A binder for this site on a DUF4298 domain-containing protein has to cover exposed aromatic and aliphatic side chains while satisfying the acidic groups scattered among them. The surface is mostly helical, and burying its greasy parts risks stripping water from the carboxylates next door.

Target sequence: MKRQEKINKKLKYKKEVNFMKNDKIKRVEEMEKIMDKSVDIFRELNEALDKLEENLPDYKKLDEYYSSENWFLDVEDFNNGVLPQDLKCGVLSEDGAYNLFGENHELAIRMVEIAAKMLRR

Starting nanobody: QVQLVESGGGLVQAGGSLRLSCAASGIIDELDVMGWYRQAPGKERELVAGIKIRSRRTYYADSVKGRFTISRDNAKNTVYLQMNSLKPEDTAVYYCAAFRTGSPDGNYWGQGTQVTVSS

All structures and binding changes described here are computational predictions, not experimental observations. Residues are numbered sequentially along each chain, not by an antibody scheme.

The nanobody's CDR2 reaches target Asp63, Tyr66, Phe72 and Glu94, while CDR3 lies along target Val75, Glu76 and Asn79. Each design edits the nanobody's parent sequence, meaning the best one so far.

## Design 1: Ser55→Leu/Arg57→Asp

The predicted affinity of Ser55→Leu/Arg57→Asp comes out behind that of the parent sequence. Binder Arg57 normally forms a salt bridge with target Asp63 and rests against Tyr66 and Phe101. Aspartate would put like charges together, a plausible cause, although the variant cannot be placed reliably and the leucine may also contribute.

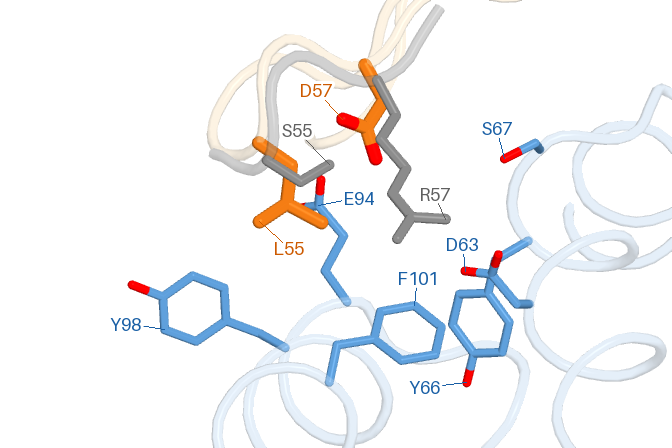
Ser55→Leu/Arg57→Asp, with old side chains in gray, new ones in orange and target residues, including Asp63, Tyr66 and Glu94, in blue. The close-ups each come from a single predicted structure, whose polar contacts are dashed; only those that persist from model to model count as bonds in the text.

## Design 2: Thr101→Phe/Asp105→Asn

With Thr101→Phe/Asp105→Asn, the modelled interaction is about as strong as before, and the parent sequence stays. The new ring gives up threonine's contact with target Trp71, keeps Val75 and reaches Phe78, Cys89, Leu92 and Ser93. Binder position 105 meanwhile loses its backbone hydrogen bond to target Asn79, so gains and losses may cancel.

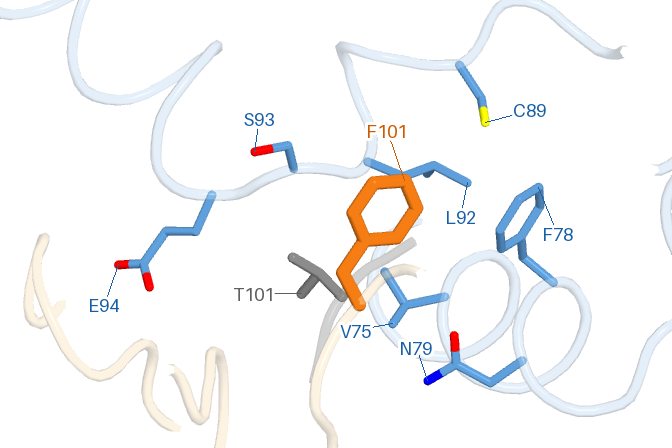
Thr101→Phe beside target Val75, Phe78, Cys89 and Leu92.

## Design 3: Gly50→Asn/Arg57→His

Gly50→Asn/Arg57→His is predicted to reduce affinity relative to the parent sequence. No dependable structure emerges, but histidine, shorter and mostly neutral, probably cannot replace arginine's bridge to target Asp63. Asparagine also adds bulk where binder Gly50 grazes target Phe72.

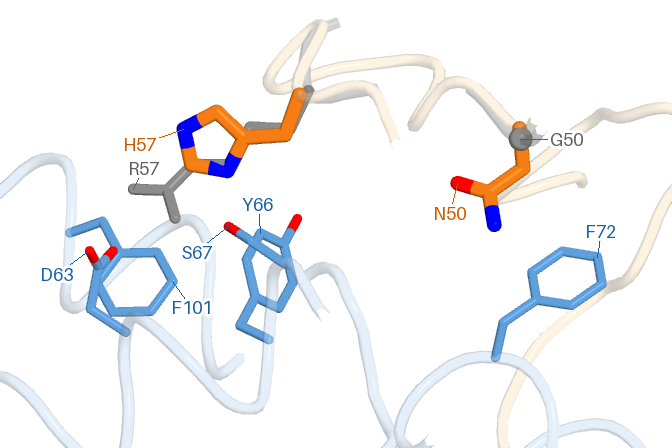
Gly50→Asn/Arg57→His with target Asp63, Tyr66, Phe72 and Phe101.

## Design 4: Tyr59→Arg/Arg100→Ser/Gly106→Ser

In computed affinity, Tyr59→Arg/Arg100→Ser/Gly106→Ser trails the parent sequence, and its placement is uncertain. Binder Tyr59 lies against target Ser68, Glu69 and Phe72, whereas Arg100 bonds to target Asn79 through its backbone and Gly106 hardly meets it. Loss of the ring is thus the likeliest explanation, though it is not isolated.

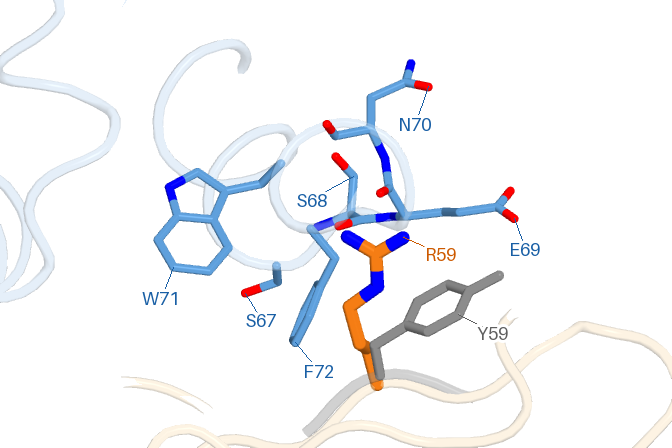
Tyr59→Arg, overlaid on the parent's pose, near target Ser68, Glu69 and Phe72.

## Design 5: Asp105→Ile/Asn107→Ser

Asp105→Ile/Asn107→Ser undermines the predicted interaction. In the parent sequence, Asn107 hydrogen-bonds to target Asn79, Asn80 and the backbone of Glu76. An amide can donate and accept in several directions, a network that serine is probably too short to span. The variant's own contacts remain unresolved.

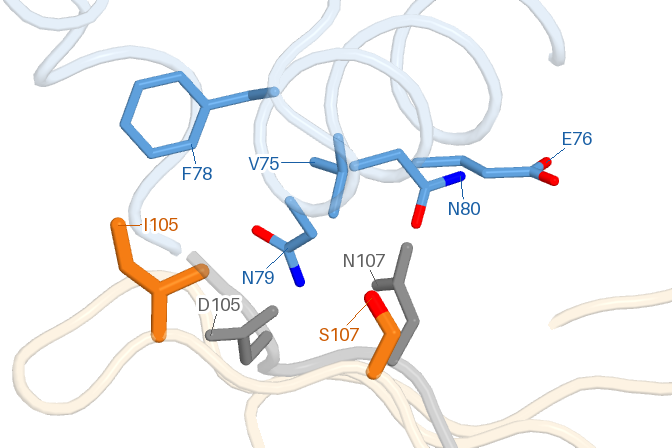
Asp105→Ile/Asn107→Ser alongside target Glu76, Asn79 and Asn80.

## Design 6: Arg54→Ser/Arg57→Lys/Tyr59→Arg

Compared with the parent sequence, Arg54→Ser/Arg57→Lys/Tyr59→Arg is expected to lower affinity. Serine cannot make binder Arg54's salt bridges to target Glu94 and Asp95. Lysine keeps the charge at 57 but lacks arginine's flat guanidinium group, and the ring at 59 is gone again. Without a trustworthy structure, any of these could be responsible.

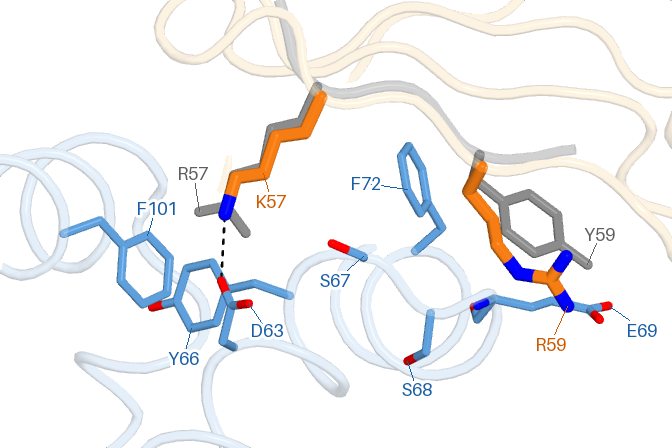
Arg57→Lys/Tyr59→Arg with target Asp63, Tyr66, Glu69 and Phe72.

## Design 7: Phe99→Ser/Arg100→Gly

The modelled affinity of Phe99→Ser/Arg100→Gly falls short of the parent sequence's. Binder Phe99 covers target Val75 and Glu76, which a small polar serine would do poorly, and glycine may loosen the backbone that bonds to target Asn79. Both ideas rest on the parent's contacts, since the variant has no well-defined binding mode.

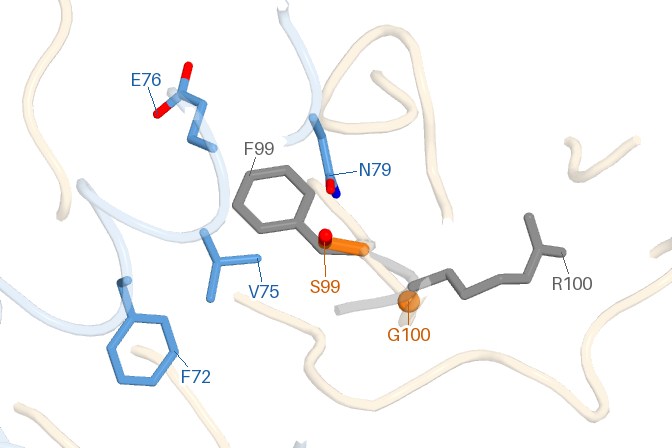
Phe99→Ser/Arg100→Gly, overlaid on the parent's pose, by target Val75, Glu76 and Asn79.

## Design 8: Arg57→Lys/Phe99→Val/Arg100→Asn

With Arg57→Lys/Phe99→Val/Arg100→Asn, the computed interaction weakens and the docking becomes uncertain. Valine is hydrophobic but may be too short to cover target Val75. Lysine may also fit less well than arginine against target Tyr66 and Phe101. Keeping a residue's chemical class does not guarantee keeping its reach or shape.

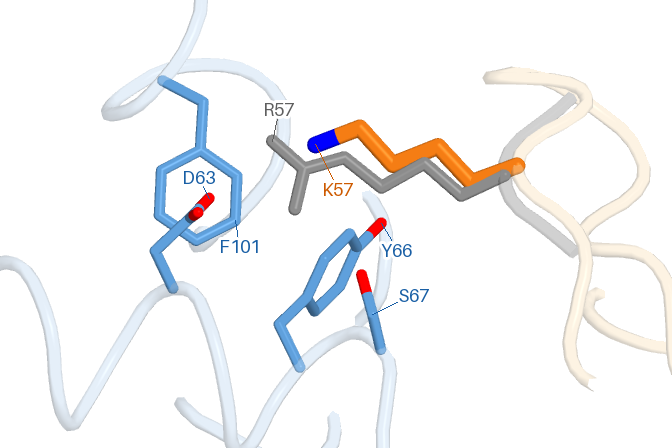
Arg57→Lys, overlaid on the parent's pose, among target Asp63, Tyr66, Ser67 and Phe101.

## Design 9: Phe99→Leu/Ser103→Val

Phe99→Leu/Ser103→Val is predicted to roughly preserve affinity, and is not carried forward. Leucine still meets target Val75, though no longer Glu76, and binder position 103 loses its backbone hydrogen bond to target Asn79. Position 99 therefore seems able to do without a ring if the side chain is hydrophobic and long enough.

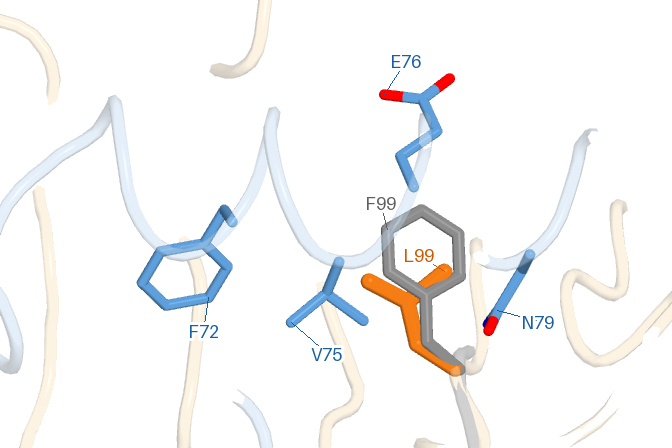
Phe99→Leu near target Phe72, Val75 and Glu76.

## Design 10: Lys52→Tyr/Asn107→His

Set against the parent sequence, Lys52→Tyr/Asn107→His comes out behind in predicted affinity. Binder Lys52 lies among target Tyr66, Trp71 and Phe72, where a rigid ring may not fit. Histidine could also disturb the hydrogen bonds from position 107 to target Asn79 and Asn80. The modelled complex is too uncertain to distinguish these possibilities.

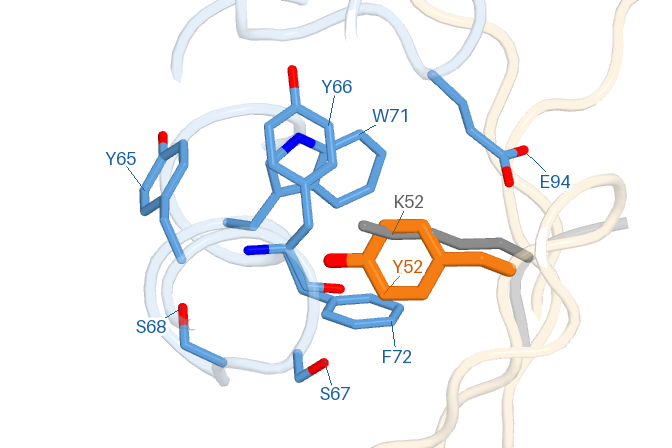
Lys52→Tyr amid target Tyr66, Trp71, Phe72 and Glu94.

## Design 11: Ser55→Met/Tyr59→Arg

Owing to Ser55→Met/Tyr59→Arg, the modelled interaction is undermined, with no clear bound arrangement. Binder Ser55 sits close to target Glu94 and Tyr98, so methionine may crowd the loop. Arginine once more replaces the ring that lies against target Phe72.

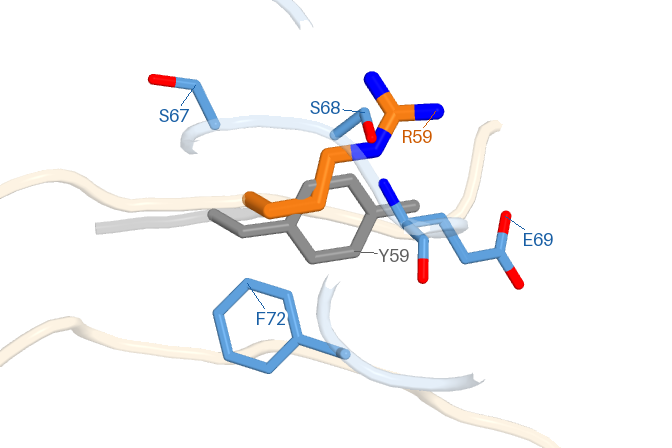
Tyr59→Arg beside target Ser67, Ser68, Glu69 and Phe72.

## Design 12: Asp32→Tyr/Arg54→Tyr/Tyr59→Lys

Asp32→Tyr/Arg54→Tyr/Tyr59→Lys is predicted to bind less tightly than the parent sequence. Removing binder Asp32 should relieve repulsion from target Glu94, but the design also surrenders the salt bridges of Arg54 and the ring of Tyr59. Those losses plausibly dominate, though the new contacts cannot be established.

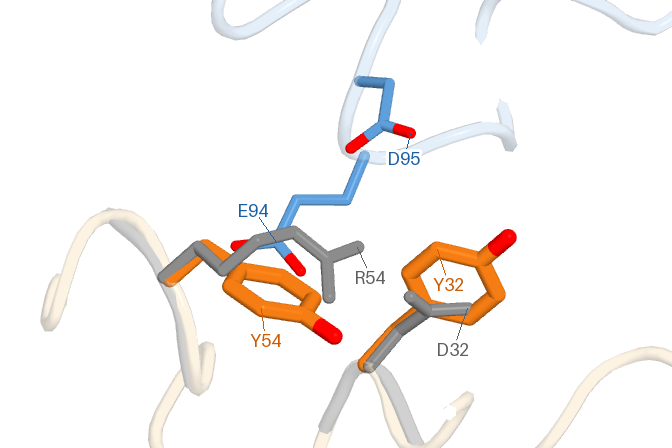
Asp32→Tyr/Arg54→Tyr, overlaid on the parent's pose, with target Glu94 and Asp95.

## Design 13: Gly102→Leu/Pro104→Ile

The predicted affinity of Gly102→Leu/Pro104→Ile comes out ahead, and both edits enter the parent sequence. Glycine only skims the target, whereas leucine settles against its Phe78, Cys89, Leu92 and Ser93, the largely nonpolar patch reached in design 2. Binder Ile104, like the proline before it, makes only glancing contact, so burial of the leucine is the more likely source of the gain.

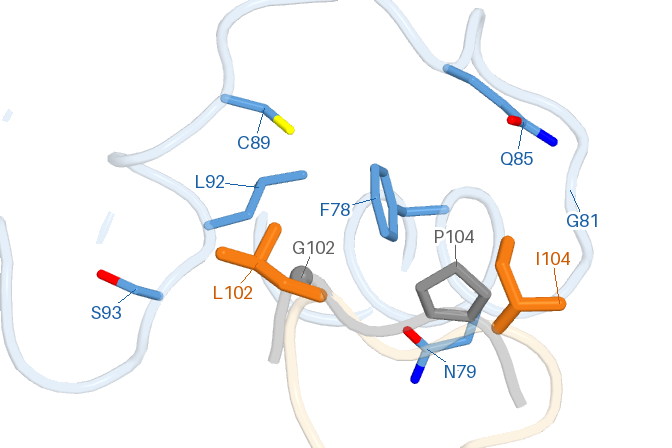
Gly102→Leu/Pro104→Ile with target Phe78, Asn79, Cys89 and Leu92.

## Design 14: Arg57→Pro/Phe99→Arg

With Arg57→Pro/Phe99→Arg, the computed interaction is severely weakened. Proline cannot bridge to target Asp63 and may distort CDR2, while arginine brings a charge to the hydrophobic contact with target Val75. Damage in both loops would account for so large a drop, but no reliable structure confirms it.

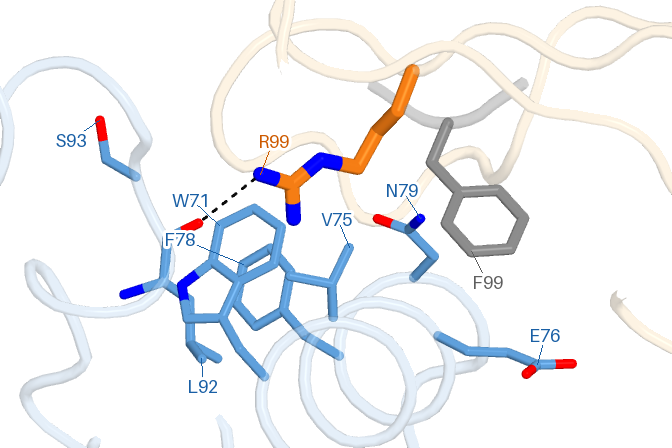
Phe99→Arg near target Trp71, Val75, Glu76 and Phe78.

## Design 15: Lys52→Gly/Arg100→Gln

Lys52→Gly/Arg100→Gln is predicted to enhance affinity, and becomes the parent sequence. Glycine abandons lysine's hydrogen bond to the backbone of target Tyr66 and nearly all its packing, while Gln100 keeps the backbone bond to target Asn79. Elsewhere, binder Tyr37 gains a hydrogen bond to target Glu76 and Arg54 closes on target Asp95, but binder Ser55 and Arg57 shed contacts and Asp32 nears the like charge of target Asp95.

These mixed changes do not readily explain the gain. Perhaps burying lysine's charge among aromatic rings costs more than its contacts repay.

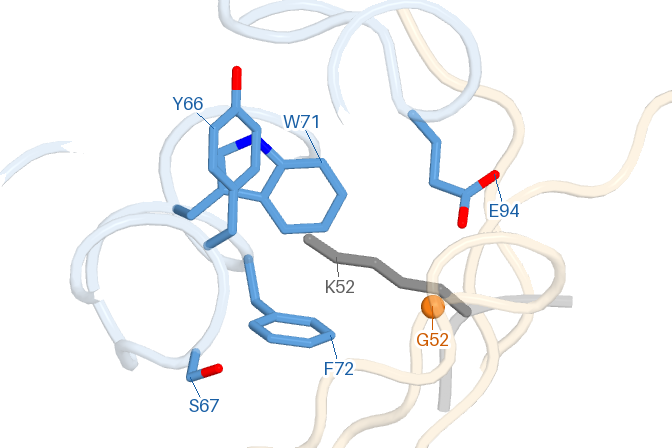
Lys52→Gly among target Tyr66, Trp71, Phe72 and Glu94.

## Design 16: Ile51→Phe/Ser55→Tyr

In modelled affinity, Ile51→Phe/Ser55→Tyr lands behind the parent sequence. Tyrosine spreads across target Tyr66, Trp71, Glu94, Ala97, Tyr98 and Phe101, yet serine's side-chain hydrogen bond to Glu94 disappears and binder Arg57 leaves target Tyr66. Position 51 scarcely meets the target either way. The added surface may come at the expense of better interactions, or the phenylalanine may strain the nanobody itself.

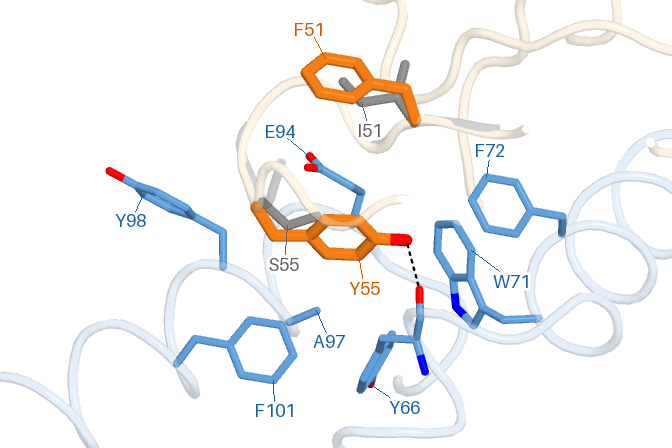
Ile51→Phe/Ser55→Tyr with target Tyr66, Phe72, Glu94 and Tyr98.

## Design 17: Val33→Ala/Ile53→Ser/Asp105→Gly

Val33→Ala/Ile53→Ser/Asp105→Gly greatly undermines the predicted interaction. Alanine still touches target Trp71 and Phe72 but offers less surface. Binder Ser53 gains a backbone bond to target Glu94, while Gly105 loses the one to target Asn79. Packing also lapses at binder Arg54, Ser55 and Thr101, suggesting that the smaller residues leave the loops less well supported.

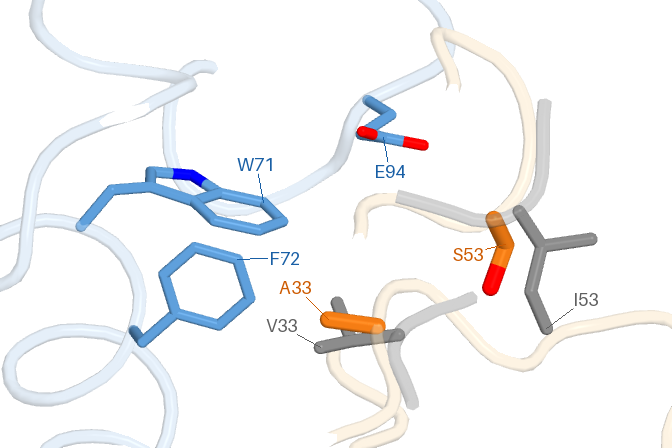
Val33→Ala/Ile53→Ser beside target Trp71, Phe72 and Glu94.

## Design 18: Asp32→Arg/Ile51→Gln/Tyr59→His

Asp32→Arg/Ile51→Gln/Tyr59→His is expected to raise affinity, and all three edits join the parent sequence. Arginine replaces a repulsive charge beside target Glu94 and Asp95 with a salt bridge to Asp95. Histidine retains tyrosine's packing, including that against target Phe72, and adds hydrogen bonds to the backbone of target Ser67 and Glu69. Binder Gln51 stays at the margin. Charge reversal and the polar ring are both plausible contributors, but neither is tested alone.

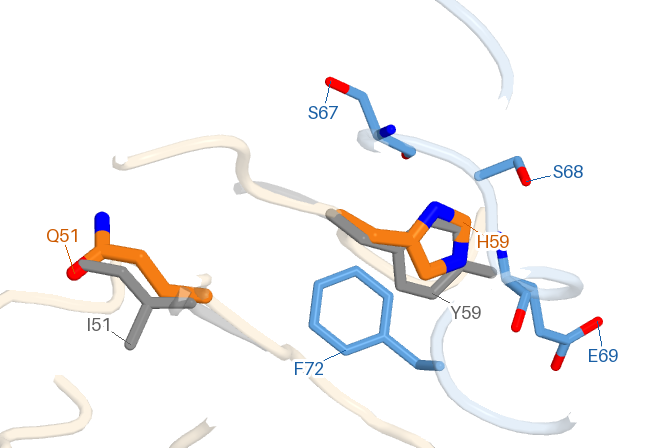
Ile51→Gln/Tyr59→His with target Ser67, Ser68, Glu69 and Phe72.

## Design 19: Gly50→Lys/Asn107→Gln

The computed affinity of Gly50→Lys/Asn107→Gln comes out far behind the parent sequence's. Lysine reaches target Phe72 and forms a salt bridge with Glu76, but apparently displaces binder Leu47, which loses contact with target Glu69 and Phe72. Binder His59 also loses its bond to target Ser67. Glutamine, just a methylene longer than asparagine, keeps only the hydrogen bond to target Asn80.

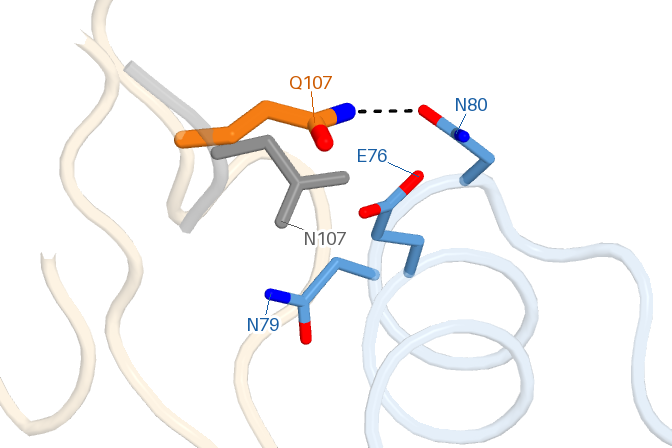
Asn107→Gln alongside target Glu76, Asn79 and Asn80.

## What the target asks of a binder

Design 18 is the best overall, with predicted binding far better than the starting nanobody's and a confidently modelled interface. It carries Asp32→Arg/Ile51→Gln/Lys52→Gly/Tyr59→His/Arg100→Gln/Gly102→Leu/Pro104→Ile.

Final sequence: QVQLVESGGGLVQAGGSLRLSCAASGIIDELRVMGWYRQAPGKERELVAGQGIRSRRTHYADSVKGRFTISRDNAKNTVYLQMNSLKPEDTAVYYCAAFQTLSIDGNYWGQGTQVTVSS

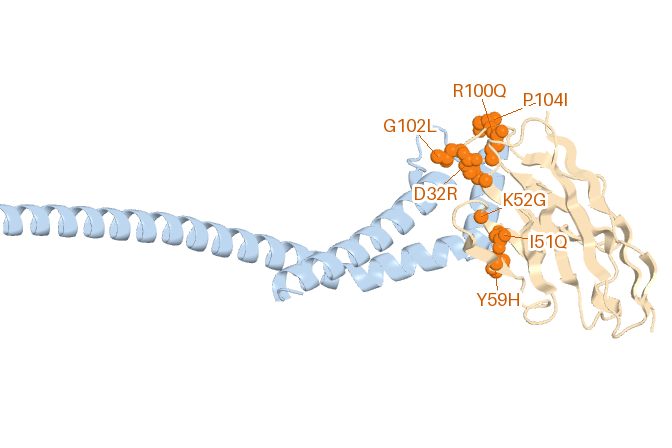
The whole final complex, with the target in pale blue, the binder in pale orange and side chains that differ from the start as orange spheres.

Because edits always come in groups, preferences at single positions are inferences. The predictions favor arginine at binder positions 32 and 54, facing target Glu94 and Asp95, and at 57, facing target Asp63. They favor hydrophobic cover from Val33 over target Trp71 and Phe72, from phenylalanine or leucine at 99 over target Val75, and from Leu102 over target Phe78, Cys89 and Leu92. Polar contacts appear to depend on size, with serine preferred at 55, a hydrogen-bonding ring at 59 and asparagine at 107. Position 100 bonds through its backbone and seems to need no charge.

The predictions disfavor bulk at binder positions 50, 52 and 55, long cationic side chains at 59, short or charged ones at 99, and replacement of Arg57 or Asn107. Even on this acidic surface, added positive charge seems to help only where it reaches a carboxylate without disturbing the packing around it.